Designing a minibinder against Gll3982

The target was the Gll3982 protein from Gloeobacter violaceus.

Target sequence: MSMQTVIGMLREEVSAKLATHPPTAELIVQDPKLLFGKPTVFGTRLSVELLLEGLAGGRTPEQLMRSYPTLYPEGLEAAIAFAEGLPAMHPLAGLLAQYRALCR

Starting binder: MSREERDRRYLRRQLRRLRRILRELQRAIRRGASNERLLRIGKRWVNVGLDTVFHAKAQGVSPELRRGFRTSLTVQWDELIQSLVAAAEAQ

Co-folded model of the target and the binder:
């Protein structure tokens, strides 16, 4: 078993636990001690902004997870949901709109 | 002892438990343990961490305390993954 398989299986364990407790809204942390209070995916040092910039720039969720081993599917979904809750004029909402345009 | 102080002590205890599991993983890496063993230790960390998150929410622990715990989990998960990545690169 490779180390990449170990990381992938740990990611699957996170997904399995979250499947029985689907609280995606609580997967975004805003704490001054973490990236200066930027909205950040729980369990990672990845800001919502960084992930949405990647998506808007054409990277797929699969490419993001390869680039960022700490990222897990539910965390990325939470980042998207966070931006969906923002006013349309918010920069993060604009990035999400760009991503969605690419998916059409 | 107030409810908030009991909750804070519980979460602090759980963080110490999680740090012990993380140190166990790091020691296992240094000793050349199999990837199957590293996976088992890592799964234990994940389960203790997420079970604590769910339990604290179910017990009505304050959002402030739960947020602080989630931030601490983030720091440890990052360290856990970086330990595995570093082990892979050394091989």
């Amino acid at each position: 078993m490779s180390m990449q398989t170990v990381i992938g299986m740990l990611r699957e364990e996170v997904s399995a636990k979250l499947a029985t407790h689907p609280p995606t809204a609580e997967l975004i942390v805003q704490d001054p001690k973490l990236l200066f209070g930027k909205p950040t995916v729980f369990g990672t040092r990845l800001s919502v902004e960084l992930l949405l910039e990647g998506l808007a720039g054409g990277r797929t969720p699969e490419q993001l997870m390869r680039s960022y081993p700490t990222l897990y599917p539910e965390g990325l979904e939470a980042a998207i949901a966070f931006a969906e809750g923002l006013p349309a004029m918010h920069p993060l909402a604009g990035l999400l709109a760009q991503y969605r345009a690419l998916c059409r | 002892m107030s409810r908030e102080e009991r909750d804070r002590r519980y979460l602090r205890r759980q963080l110490r438990r999680l740090r012990r599991i993380l140190r166990e993983l790091q020691r296992a890496i240094r000793r050349g343990a199999s990837n199957e063993r590293l996976l088992r230790i890592g799964k234990r960390w994940v389960n203790v961490g997420l079970d604590t998150v769910f339990h604290a929410k179910a017990q009505g622990v304050s959002p402030e305390l739960r947020r602080g715990f989630r931030t601490s989990l983030t720091v440890q998960w990052d360290e856990l993954i970086q330990s595995l990545v570093a082990a892979a690169e050394a091989q």

All structures and binding outcomes described here are computational predictions, and none has been measured.

1. The first design made the swap R70E in the binder's helix 3, where the arginine lay against target F42 and formed a salt bridge with target E26. The charge reversal was predicted to strengthen binding greatly, and this design became the baseline for the next comparison. E70 stayed on F42 but left E26. Binder N47 settled against target E13 and binder V53 against F42, while binder F54 and T71 lost some packing. Giving up a salt bridge is usually costly, so the contacts offer no clear explanation.

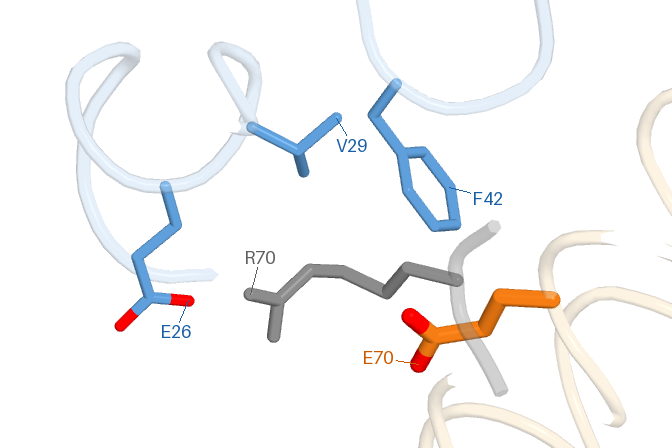
R70E beside target E26, V29 and F42, with the old side chain gray, the new one orange and target residues blue. Throughout, dashed lines are the polar contacts of just the one model drawn; the text follows the consensus of the predictions, so the two can differ.

2. L38I and K57L in helix 2 came together with R67K and T74H in helix 3. Binder L38 and R67 had only grazed target M3 and D31, respectively, while K57 paired with target E26 and T74 rested on target G43 and T44. The design scored far below the baseline. The binder shifted, L57 met target P23, and neither K67 nor H74 held a lasting contact. Histidine may have been too bulky for threonine's place, although the loss cannot be assigned to one swap.

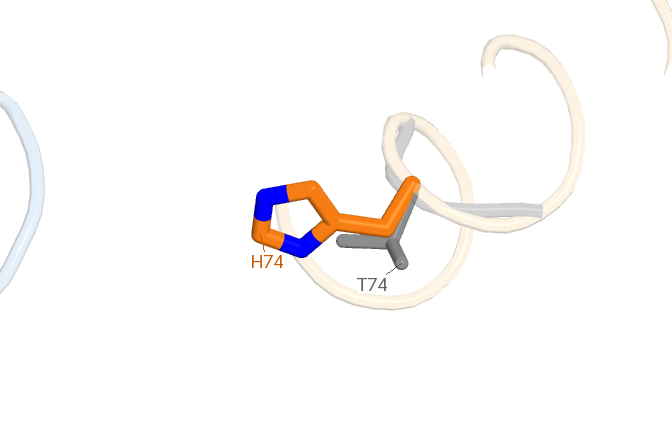
T74H, with the old binder laid onto the new pose and no target residue near enough to draw.

3. This design combined E36H, D51H, D78Y and A88V. In helix 2, E36 had touched target M1 and D51 had formed a salt bridge with target K17. In helix 3, D78 had brushed target R45 and T70, and A88 had met target M3. Together the swaps were predicted to weaken binding. Y78 leaned on target T70 and V88 reached target Q4, but H51 let go of K17, and binder N47 lost its hydrogen bond to target E13. The added packing perhaps failed to repay those lost polar interactions.

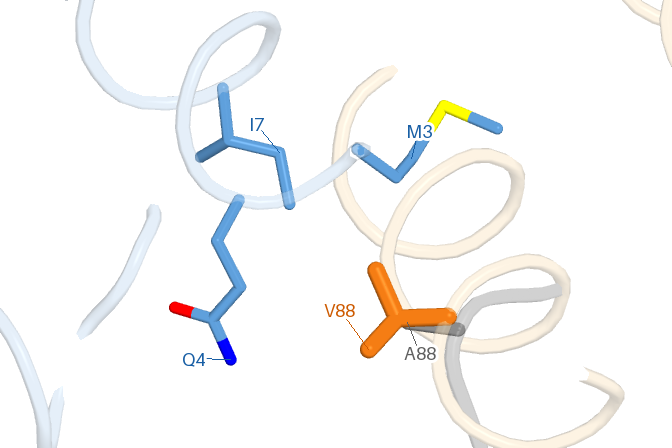
A88V with target M3, Q4 and I7.

4. T74S removed a methyl group from the helix 3 threonine lying against target G43 and T44. The result was a predicted loss. Serine kept both neighbors, and binder D78 gained contact with target R45. A looser fit is possible, but the contacts do not account for the drop.

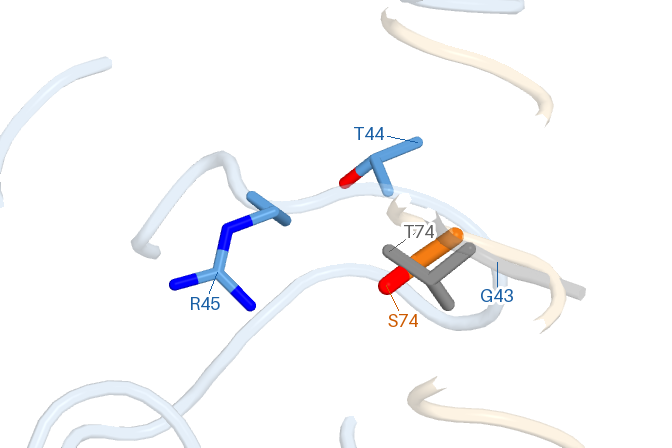
T74S next to target G43, T44 and R45.

5. Farther along helix 3, I81K replaced an isoleucine nestled against target P69 and T70. This swap was predicted to destabilize the complex severely, and the binder could no longer be placed reliably. The likely reason is that lysine put a charge, which is costly to remove from water, where a nonpolar side chain had been sheltered.

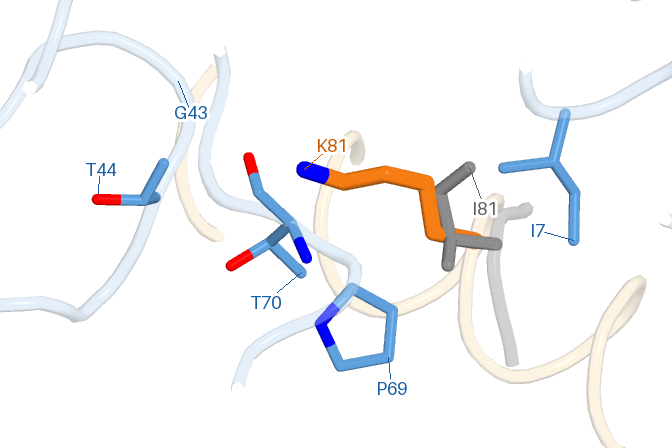
I81K among target I7, G43, T44, P69 and T70.

6. K57I exchanged the helix 2 lysine that formed a salt bridge with target E26. Predicted binding was essentially unchanged, and K57 stayed. Isoleucine lay against target T24 and A25 instead. Either that packing offset the missing charge pair, or the pair had contributed little.

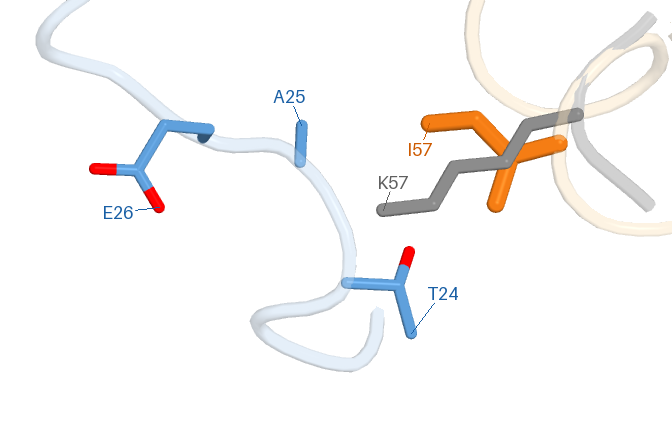
K57I near target T24, A25 and E26.

7. E36R and F54Y in helix 2 were combined with T74D and A87L in helix 3. Binder E36 had contacted target M1, F54 target K17 and H21, and T74 target G43 and T44, while A87 only skimmed target M3. A large predicted loss followed. R36 kept M1 and L87 settled on M3, but Y54 lost K17, and D74 lost T44 while hydrogen bonding to the G43 backbone. Pressing a carboxylate against this loop may have been costly, though that swap was not tested alone.

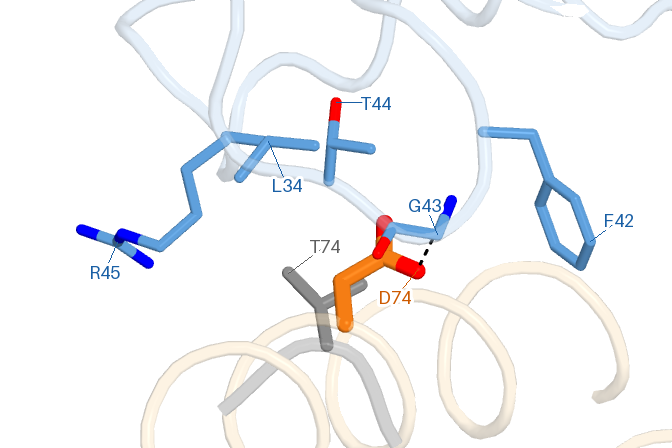
T74D with target L34, F42, G43, T44 and R45.

8. L84K changed a leucine late in helix 3 that sat against target M3 and I7. It was predicted to diminish binding sharply, leaving no dependable bound arrangement. Those hydrophobic target side chains offer a charge no partner, which probably made lysine a poor fit.

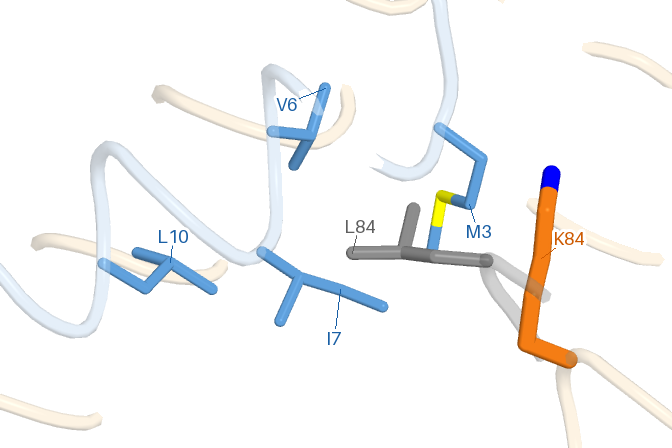
L84K beside target M3, V6, I7 and L10.

9. L84F put an aromatic ring in place of the same leucine on target M3 and I7. This design scored about level with the baseline and was not kept. Phenylalanine held on to M3 and traded I7 for target V6 and L10. Set beside the lysine result, this suggests that nonpolar character mattered more here than exact shape.

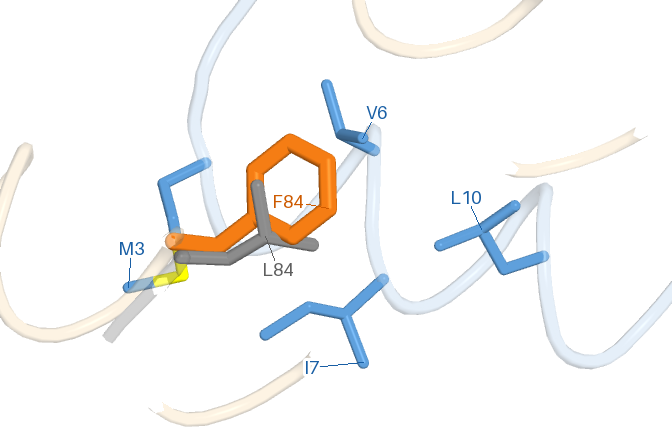
L84F beside target M3, V6, I7 and L10.

10. R67K was now tried alone, at a helix 3 position in glancing contact with target D31. There was no appreciable predicted gain or loss, so R67 remained. Lysine kept both the positive charge and the faint contact, making this swap an unlikely sole cause of the loss in design 2.

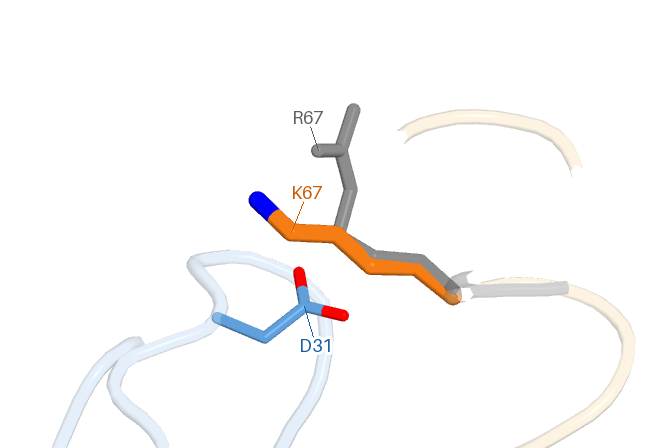
R67K with target D31.

11. W77R replaced a helix 3 tryptophan that rested on target T70 and hydrogen bonded to its backbone. The swap was predicted to boost binding and joined R70E in the baseline. Arginine preserved those interactions and added a hydrogen bond to the backbone of target G43. Its flexible chain and branched hydrogen-bond donor group probably suited it to bridging carbonyls on separate loops.

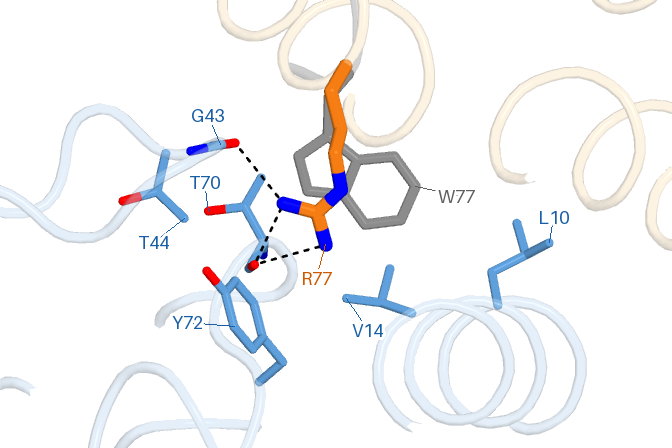
W77R amid target L10, V14, G43, T44, T70 and Y72.

12. T74S returned, now alongside binder R77, with the threonine still lying on target G43 and T44. Predicted binding held steady, and the swap was not adopted. Serine hydrogen bonded to the backbone of both residues, while binder L73 gained target F42 and binder D78 gained target R45. Those hydrogen bonds, absent in design 4, may have compensated for the missing methyl group. The effect of a swap can depend on its neighbors.

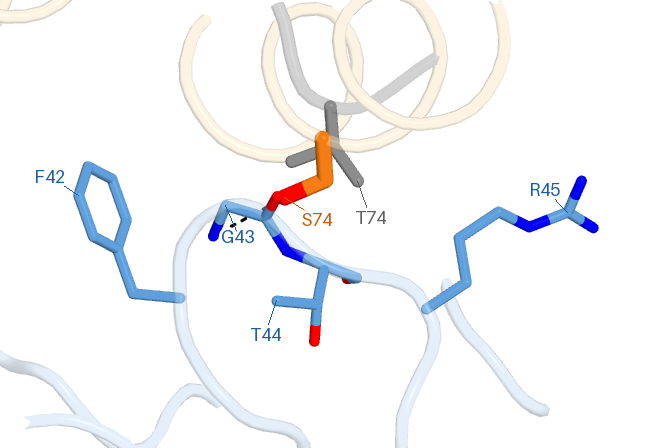
T74S alongside target F42, G43, T44 and R45.

13. Near the start of helix 2, N35W replaced an asparagine that touched target V6 and hydrogen bonded to the backbone of target M1. The design scored below the baseline. Tryptophan spread over target M1, M3 and V6, but the hydrogen bond disappeared and binder L84 lost its hold on M3. The large ring seems to have displaced interactions worth more than those it made.

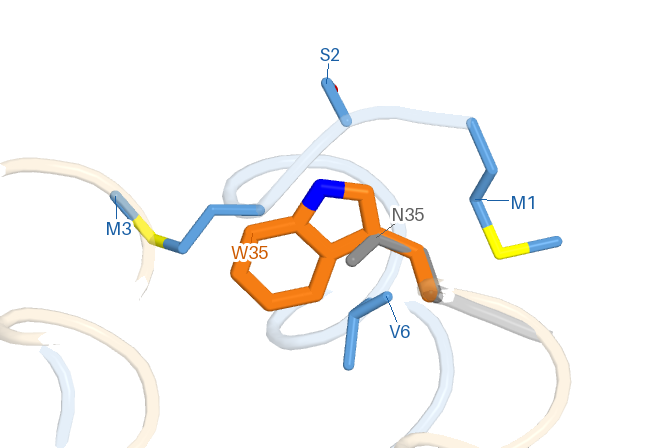
N35W near target M1, S2, M3 and V6.

14. V46I lengthened a helix 2 side chain seated on target E13 and V14. The complex was predicted to be about as stable as before, and the baseline stood. Isoleucine also reached target L10, while binder N47 stopped packing against E13, so the changes may have canceled.

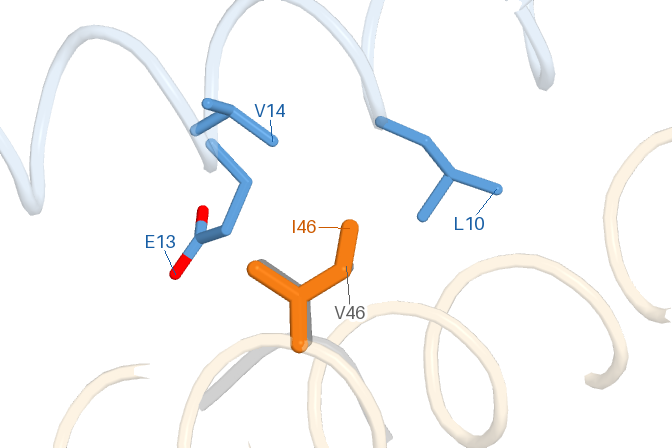
V46I facing target L10, E13 and V14.

15. This design carried N35Y, K43R and K57R in helix 2, plus L84Q in helix 3. Binder N35 had engaged target M1 and V6, K43 target E13, K57 target E26, and L84 target M3 and I7. The combination was predicted to weaken binding greatly, and no trustworthy placement emerged. A polar glutamine at 84 would fit the trouble seen with lysine there, and tyrosine at 35 recalls the bulky tryptophan, but their shares cannot be separated.

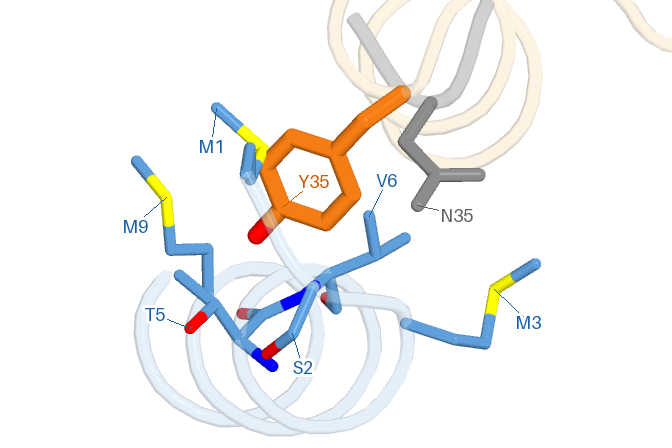
N35Y, with the variant laid onto the earlier design's pose beside target M1, S2, M3, T5, V6 and M9.

16. V46I and Q59E in helix 2 were joined by E70R and T74S in helix 3. Binder V46 had touched target E13 and V14, E70 target F42, and T74 target G43 and T44, while Q59 had no persistent partner. The set was predicted to stabilize the complex, and all four swaps entered the baseline. I46 reached target L10, S74 hydrogen bonded to the G43 backbone, and E59 stayed out of steady contact. The restored R70 lay across target V29 and F42, holding target E26 through a salt bridge and a backbone hydrogen bond. V46I and T74S had each been neutral on the same baseline, and removing R70 had once helped, so the gain plausibly depended on the combination or on binder R77 being present.

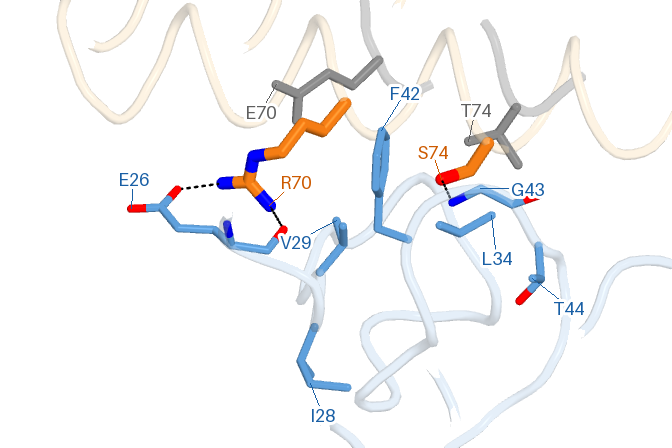
T74S and E70R with target E26, I28, V29, L34, F42, G43 and T44.

17. K43L removed the charge from a helix 2 residue lying along target E13. It scored roughly even with the baseline and was left out. Leucine kept E13 and added target L10, suggesting that lysine had served mainly through the hydrocarbon part of its side chain.

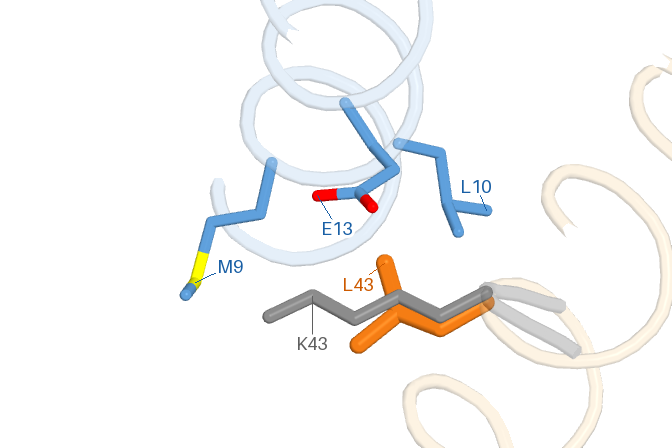
K43L next to target M9, L10 and E13.

18. R66E reversed the charge of a helix 3 arginine that formed a salt bridge with target E26. Predicted binding scarcely moved, and R66 was retained. E66 had no regular target partner, and binder F54 slipped off target L18. The bridge may have been dispensable because binder K57 and R70 also paired with E26.

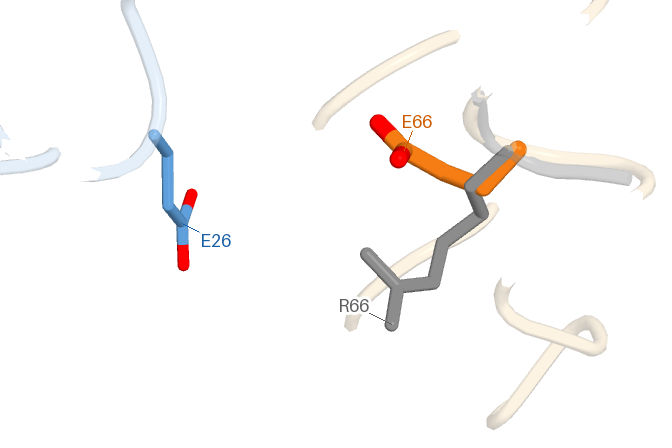
R66E with target E26.

Design 16 was the best overall and scored far above the starting binder, with a confidently predicted interface. It differed from the start by V46I, Q59E, T74S and W77R, position 70 having returned to arginine.

Final binder: MSREERDRRYLRRQLRRLRRILRELQRAIRRGASNERLLRIGKRWINVGLDTVFHAKAEGVSPELRRGFRTSLSVQRDELIQSLVAAAEAQ

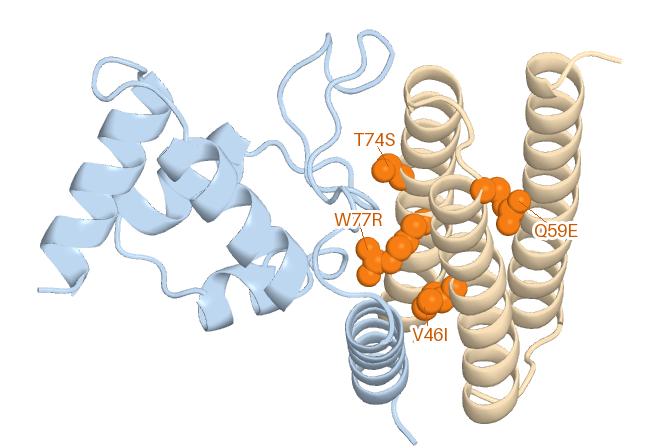
The whole final complex, with the target pale blue, the binder pale orange and side chains that differ from the start shown as orange spheres.

Against this target, the predictions favor nonpolar side chains at binder position 81, on target P69 and T70, and at 84, on the patch around target M3 and I7. Leucine or phenylalanine served at 84, whereas lysine at either position brought a large predicted loss. Binder L39, I46, L50 and F54 extended the modelled packing along the target helix from V6 to L18, although L39 and L50 were never varied.

At the target's loops, the predictions favor side chains that hydrogen bond to backbone: binder R77 to target G43 and T70, and binder N35 to target M1. Binder position 74 suited a small hydroxyl residue, with serine matching threonine once R77 was present. Histidine or aspartate there appeared only in combinations that scored far lower. The salt bridge from binder D51 to target K17 may also be worth keeping, though it was never tested alone.

The binder's charges around target E26 were more negotiable: K57 and R66 could each be replaced with little predicted effect, and both glutamate and arginine at 70 appeared in improved designs. The predictions most clearly favor keeping positive charge out of binder positions 81 and 84 and avoiding a bulky ring at 35.